Side-chain swaps in an antibody Fv against a bacterial RidA family protein

Target, a bacterial RidA family protein: MTHQRILTKSSKDGDIFPDIDYRTSKAVRAGNMVFVEGQTGLTMDGSGFVGEGDPAAQADNAMKNVKVILEAAGARMEDICKITTYVTDASYRDLVYPVLARHMPAVYPCSTGVVVSALGKPYADFEIDVFAVIPSERAAETNSPGS

Starting Fv, numbered sequentially along each chain: VH: DVQLQESGPSLVKPSQTLSLTCSVTGDLVSASLWSWIRKFPGNRLEYMGYVSSIGIALYNPSLKSRISITRDTSKNQYYLDLNSVTTEDTATYYCANGALEYWGQGTLVTVSA VL: DIVLTQSPATLSVTPGNSVSLSCRASQSILEKLHWYQQKSHESPRLLIKFVDIRLSGIPSRFSGSGSGTDFTLSINSVETEDFGMYFCQQSYRSPYTFGGGTKLEIK

Here is the predicted structure of the unmutated complex.
């Protein structure tokens, strides 16, 4: 089974690592499993940042991005099984988790939350990792050309 | 274009509650995090706390149980209440957004017997 | 609480000369340090965020540098409109704190 690389990019296509060709995807689909790149307040095209100084707004943007990425991989928000959240201050947890709940009202994912010193950008205060698993019946339908 | 404006009394007696309103235009109080900051005589600035888009407030520990920051999303306003004031609470009070990029004009509150 | 110590408290300068303002943190705040200008009877104005990111509309003569505990705001060729108070502020840990300020005044 061949892995599907969703919304691929190179660090040379932006200003992340101009001297290094670091190639990533917004998601990788391996059979039924979907691995989503960490999402923040960064816009999908990398051109802007939503919610500077506002961790709840960053979480809202991150979850909107997750939805777009999952759908591009043939998954849905309800297919999310595991999340890991990163905040840069413990007080931000009370701001971000209600936002996550609003985006996942009946999903009930496994959740790990951590506080870190910093994220990839100095203005990023929230990041989320998402793992999803597409149910076998639906995954077979989305693996076929012309499905 | 976000704009903030403080309003409230300019004089408060010791032991009373200082109550201020911040009126917001160009953004929704329900959608963002909103802060209160004060500047004492002698140019010392103090971050007082915030109320989040979901209505949870966080306060500077130096103000503890004396402070309350609340909001009314139907009026697009948020509020500061500071209990049991003393002359040491005399300051210019500012409202601001979460990034501290947009500030109100400030309102001087004098606490005097 | 993280203490930010600004020095000097007052800095007198002839317009056209360059100055540097210091801000020191009591512990590492990484790059979560911001600079504000406040003129008489005005609200604070955010000049530079995250050490060296200049806000739109701020003249290029303003620049920031530093990391960890030691930070500098530089003003090349000071102009008459630059006189006033300058504050640093950290957003690394709650509660956010401000420095005591540096007054920039005409010599």
């Amino acid at each position: 089974m061949t892995h599907q690389r969703i919304l691929t990019k190179s660090s040379k296509d932006g200003d992340i690592f101009p001297d290094i060709d670091y190639r990533t995807s917004k998601a990788v689909r391996a059979g039924n499993m979907v691995f989503v790149e960490g999402q923040t307040g960064l816009t999908m095209d990398g051109s802007g940042f939503v919610g500077e100084g506002d961790p709840a707004a960053q979480a809202d943007n991150a979850m909107k991005n997750v939805k777009v990425i999952l759908e591009a991989a043939g998954a849905r928000m309800e297919d999310i099984c595991k999340i890991t959240t990163y905040v840069t201050d413990a007080s931000y947890r009370d701001l971000v988790y209600p936002v996550l709940a609003r985006h996942m009202p009946a999903v009930y994912p496994c959740s790990t939350g951590v506080v870190v010193s910093a994220l990839g950008k100095p203005y990023a205060d929230f990041e989320i990792d998402v793992f999803a698993v597409i149910p076998s019946e639906r995954a077979a339908e989305t693996n076929s050309p012309g499905s | 274009d976000v704009q903030l404006q403080e309003s409230g009394p300019s004089l408060v007696k010791p032991s009373q509650t200082l109550s201020l309103t911040c009126s917001v235009t160009g953004d929704l109080v329900s959608a963002s995090l909103w802060s209160w900051i004060r500047k004492f005589p002698g140019n010392r600035l103090e971050y007082m706390g915030y109320v989040s888009s979901i209505g949870i407030a966080l306060y500077n520990p130096s103000l503890k149980s004396r402070i309350s920051i609340t909001r009314d999303t139907s009026k697009n306003q948020y509020y500061l209440d500071l209990n049991s004031v003393t002359t040491e609470d005399t300051a210019t009070y500012y409202c601001a957004n979460g990034a501290l990029e947009y500030w109100g004009q400030g309102t001087l509150v004098t606490v005097s017997a | 609480d993280i203490v930010l110590t600004q020095s000097p408290a007052t800095l007198s300068v002839t317009p056209g000369n360059s100055v540097s303002l210091s801000c020191r943190a009591s512990q590492s705040i990484l790059e979560k340090l911001h600079w504000y200008q406040q003129k008489s009877h005005e609200s604070p104005r955010l000049l530079i965020k995250f050490v060296d990111i200049r806000l739109s509309g701020i003249p290029s003569r303003f620049s920031g540098s530093g990391s960890g505990t030691d930070f500098t705001l530089s003003i090349n060729s000071v102009e008459t409109e630059d006189f006033g108070m300058y504050f640093c502020q950290q957003s690394y840990r709650s509660p956010y704190t401000f420095g005591g300020g540096t007054k920039l005044e005409i010599k």

All structures here were modelled, and every effect on binding is a prediction rather than a measurement.

1. Following VH I56V, the complex was predicted to be less stable than with the starting Fv, which remained the baseline. In CDR-H2, Ile56 had grazed target Asp94, whereas valine rested against the neighbouring Leu95. That nonpolar pairing looked reasonable, so the contacts did not explain the loss.

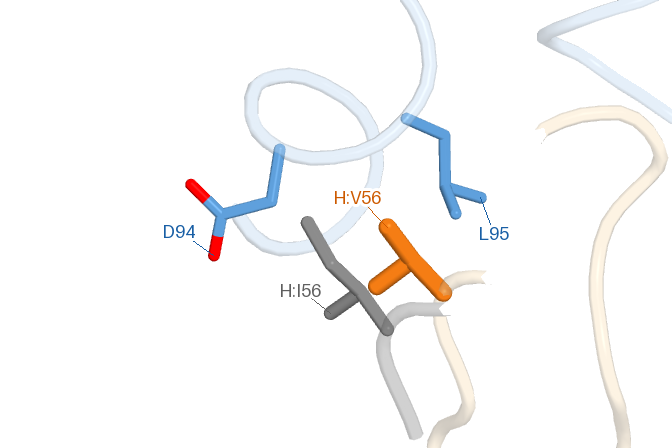
VH I56V beside target Asp94 and Leu95, with the old side chain in gray, the new one in orange and target residues in blue. In every panel, a dashed line is a polar contact in that particular model; the discussion ignores those that don't recur across predictions.

2. VL R93S was predicted to bind much like the baseline and was not kept. Arg93, in CDR-L3, had formed a hydrogen bond with the backbone of target Thr88, while the short serine only brushed Asp89. The bond apparently added little, perhaps because water competes well for such polar groups.

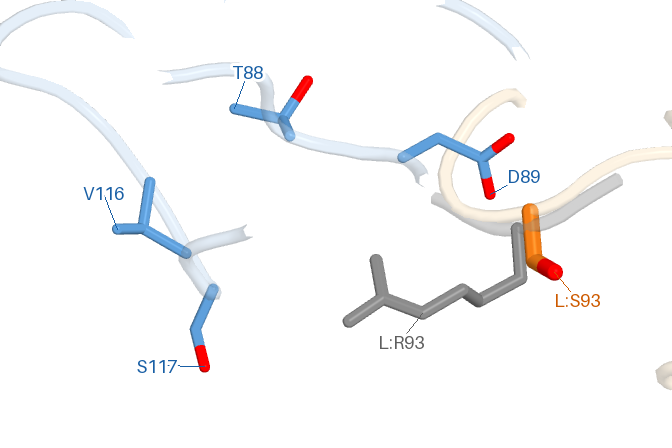
VL R93S with target Thr88, Asp89, Val116 and Ser117.

3. The VL Y92K variant roughly kept the predicted affinity of the baseline and was set aside. The CDR-L3 tyrosine had made only glancing contact with target Thr88, Asp89 and Ser117. Lysine hydrogen-bonded to the backbones of Thr88 and Ser117, but the bonds from VL Arg93 to target Thr88 and from VL Ser94 to target Asp89 disappeared. Gains and losses may have cancelled.

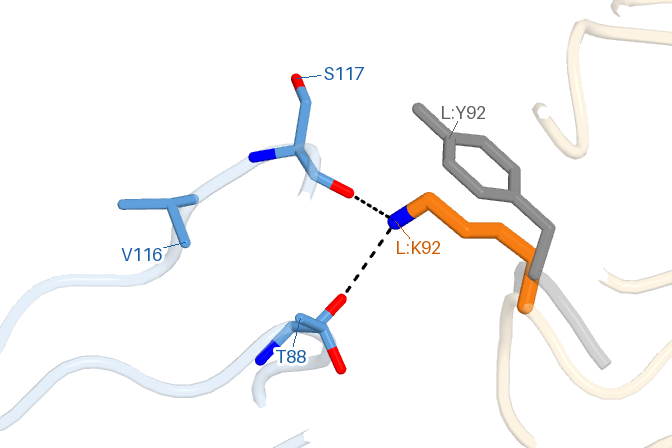
VL Y92K with target Thr88, Val116 and Ser117.

4. With VL F50L, computed affinity fell sharply, and the swap was dropped. Phe50, in CDR-L2, had lain against target Glu52, Pro122 and Tyr123. The leucine variant could not be placed reliably on the target, so its contacts were unknown. A flat aromatic ring stacks well against proline and tyrosine, and a branched aliphatic chain probably could not replace it.

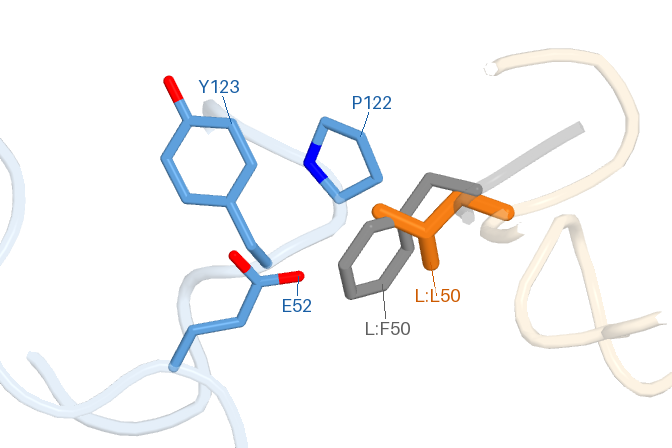
VL F50L with target Glu52, Pro122 and Tyr123.

5. Relative to the baseline, VH I54V raised predicted affinity, and this variant became the new baseline. Ile54, in CDR-H2, had packed against target Pro98. Valine, one carbon smaller, met both Pro98 and Leu95 on the same helix, and VH Ala99 gained contact with target Glu52. The shorter side chain may have let the Fv settle more closely.

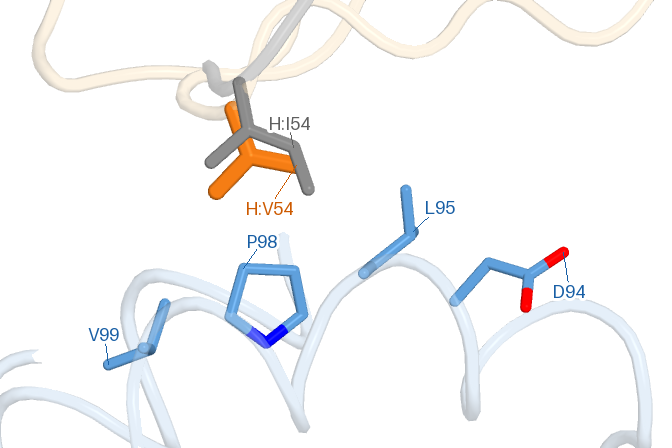
VH I54V with target Asp94, Leu95, Pro98 and Val99.

6. Following VL F50A, the modelled complex was far less stable, and phenylalanine stayed. Its ring had covered target Pro122 and Tyr123 in the baseline, and alanine, like leucine, left the binding geometry uncertain. The two results suggested that this patch needed the breadth of a ring as well as nonpolar character.

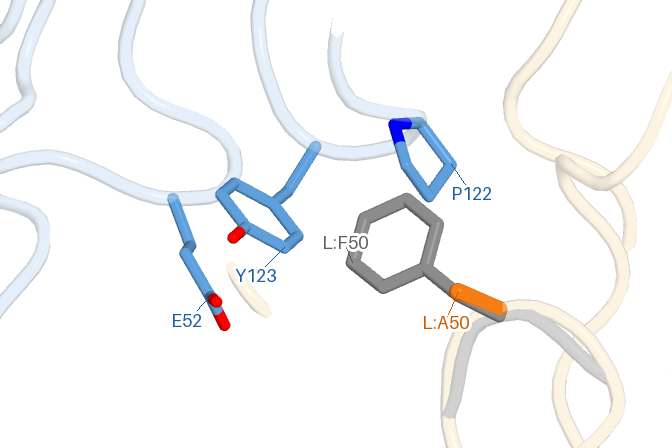
VL F50A, laid onto the earlier design's pose, with target Glu52, Pro122 and Tyr123.

7. Together, VH S32R, VL Y92K and VL Y96I gave probably tighter binding in the model, and all were carried forward. In CDR-H1, arginine skimmed target Asp54, as serine had. VL Lys92 replaced faint contacts with a hydrogen bond to the backbone of target Ser117. In CDR-L3, VL Tyr96 had hydrogen-bonded to target Tyr92, whereas isoleucine found no lasting partner. That bond was evidently dispensable here, but no single swap could be credited, and Y92K alone had earlier been neutral.

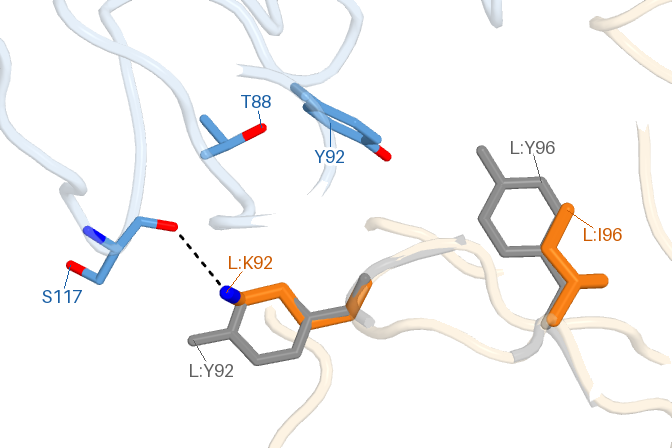
VL Y92K and VL Y96I with target Thr88, Tyr92 and Ser117.

8. The VL S94Q variant gained predicted affinity and became the baseline. In CDR-L3, Ser94 had by then been only lightly in contact with target Asp89 and Ser91. Gln94 bonded to Asp89 through its own backbone, while VL Lys92 lost its bond to target Ser117. Because the new hydrogen bond came from the main chain, glutamine may have helped indirectly by adjusting the loop.

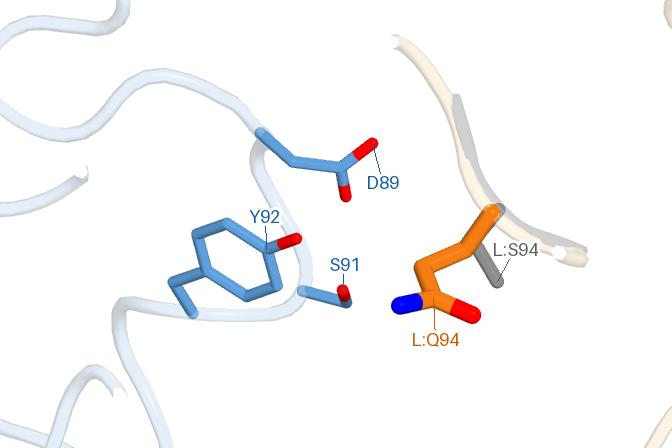
VL S94Q with target Asp89, Ser91 and Tyr92.

9. For VH G98L, predicted affinity worsened greatly, and the baseline stood. Gly98, in CDR-H3, had sat at the edge of target Glu52 and Gly53. Leucine pressed against Gly53, and VH Val54 lost target Pro98. New contacts from VL Phe50, Lys92 and Gln94, to target Glu52, Ser117 and Tyr92 respectively, did not compensate. A bulky side chain so near the target loop probably shifted the Fv.

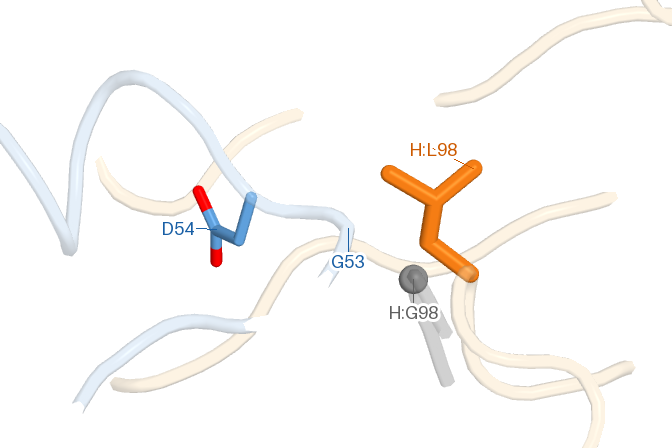
VH G98L with target Gly53 and Asp54.

10. The combination of VH L33I, Y50L, I56L and A99V lowered predicted affinity far below the baseline and was discarded. Ile33 preserved the packing and backbone hydrogen bond of Leu33 with target Asp54, and Val99 added target Gly53 to the Glu52 contact of alanine. In CDR-H2, however, Leu50 scarcely reached target Leu95, which tyrosine had covered, and residue 56 moved from Asp94 and Leu95 to Pro98. VH Val54 also lost Leu95. Despite new packing elsewhere, uncovering this leucine plausibly hurt, although no swap was isolated.

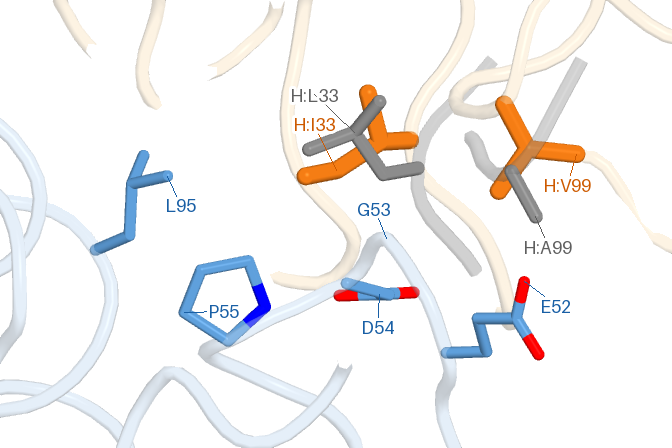
VH L33I and VH A99V with target Glu52, Gly53, Asp54, Pro55 and Leu95.

11. Following VL R93S on the current baseline, the complex was predicted to be about equally stable, and arginine was retained. Both residues merely brushed target Asp89. The repeated result suggested that the positive charge contributed little, even near an aspartate.

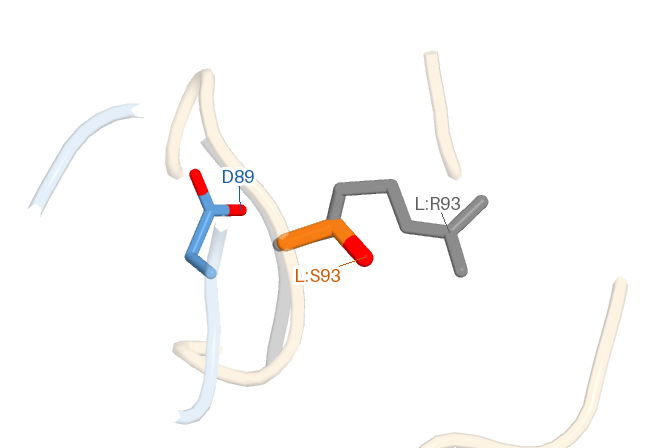
VL R93S with target Asp89.

12. VH A99F was predicted to bind more loosely than the baseline and was not adopted. Ala99, in CDR-H3, had packed against target Glu52, and the ring reached Gly53 as well. Meanwhile, VH Val54 lost target Leu95 and Pro98, and VH Ile56 lost target Asp94. Extra bulk at the loop seemed to lever CDR-H2 away from the helix.

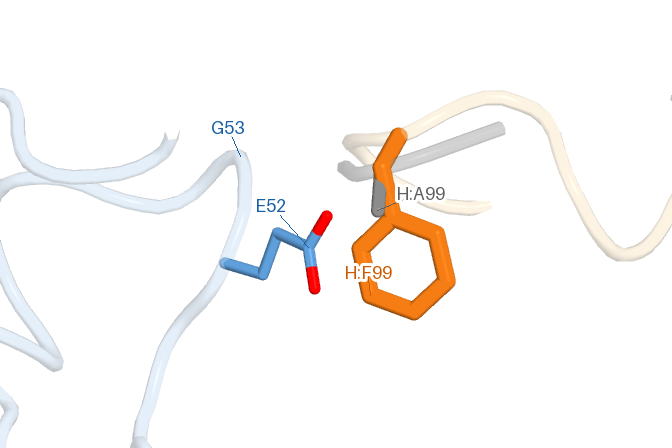
VH A99F with target Glu52 and Gly53.

13. The variant carrying VH R32K, V54F and G98P lost predicted affinity, leaving the baseline unchanged. Lys32, like arginine, only grazed target Asp54. Phe54 kept target Pro98 but exchanged Leu95 for Val99 and Arg102 farther along the helix. VH Pro98 packed against target Asp54, whereas glycine had skimmed Glu52 and Gly53. VL gained some packing, but VH Ile56 lost target Asp94. Either the large ring or the rigid proline could have disturbed the fit, and their effects were not separable.

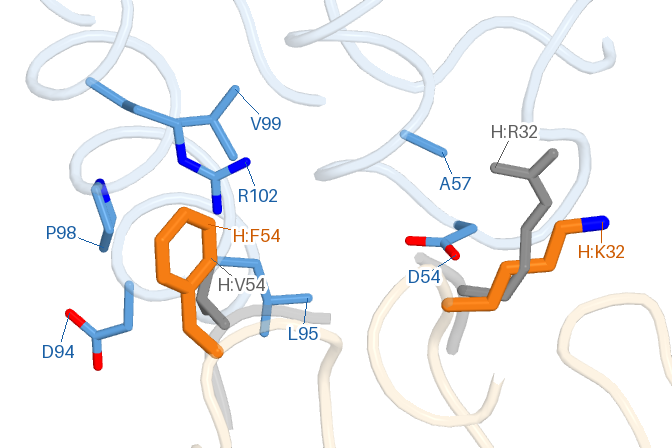
VH V54F and VH R32K with target Asp54, Ala57, Asp94, Leu95, Pro98, Val99 and Arg102.

14. With VL E31L, computed affinity was essentially maintained, and the swap was not kept. In CDR-L1, glutamate and leucine each made only marginal contact with target Pro122. A nonpolar side chain should suit proline, but this one apparently buried too little surface to matter.

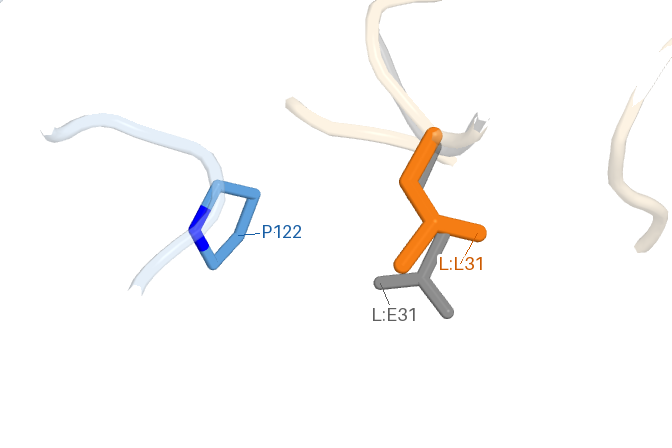
VL E31L with target Pro122.

15. Against the baseline, VH I56V and G98A with VL E31L and V51A raised predicted affinity, and all were kept. VH Val56 retained target Leu95 but gave up Asp94. VH Ala98 fitted against target Gly53 and Asp54, suggesting room for a methyl group where leucine had been too large. VL Leu31 now packed against target Pro122, while VL residue 51, in CDR-L2, had no steady contact before or after. VL Gln94 lost its bond to target Asp89. Alone and in earlier backgrounds, I56V had been unfavorable and E31L neutral, so the gain could have come from the other swaps or from the combination.

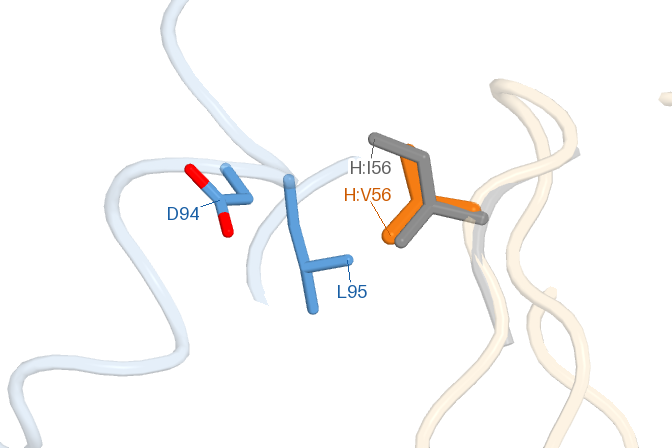
VH I56V with target Asp94 and Leu95.

This last variant was the best overall and was predicted to bind far better than the starting Fv, with a confidently modelled interface. It carried VH S32R, I54V, I56V and G98A, and VL E31L, V51A, Y92K, S94Q and Y96I.

Final Fv: VH: DVQLQESGPSLVKPSQTLSLTCSVTGDLVSARLWSWIRKFPGNRLEYMGYVSSVGVALYNPSLKSRISITRDTSKNQYYLDLNSVTTEDTATYYCANAALEYWGQGTLVTVSA VL: DIVLTQSPATLSVTPGNSVSLSCRASQSILLKLHWYQQKSHESPRLLIKFADIRLSGIPSRFSGSGSGTDFTLSINSVETEDFGMYFCQQSKRQPITFGGGTKLEIK

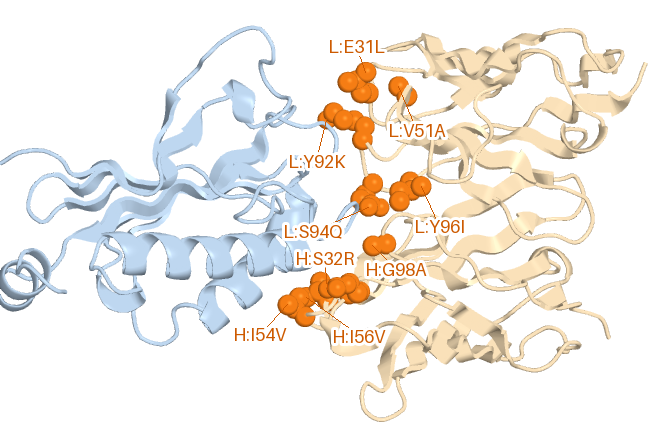
The final complex, with the target in pale blue, the Fv in pale orange and side chains that differ from the start as orange spheres.

The predictions favored an aromatic ring at VL 50 over target Pro122 and Tyr123, with VL Leu31 alongside. On the target helix, they favored nonpolar cover for Leu95 and Pro98, supplied by VH Tyr50 and the compact Val54 and Val56. The target loop from Glu52 to Asp54 suited small residues at VH 98 and 99, with VH Leu33 packing against Asp54 and bonding to it through the backbone. Salt bridges from VL Lys32 to target Asp125 and from framework VL Lys49 to target Glu52 were present at both start and finish, although neither lysine was varied. In CDR-L3, glutamine was preferred to serine at VL 94, but individual hydrogen bonds came and went and were a poor guide. The changes to avoid, by these predictions, were removing the VL Phe50 ring, adding bulk at VH 98 or 99, and drawing CDR-H2 away from target Leu95.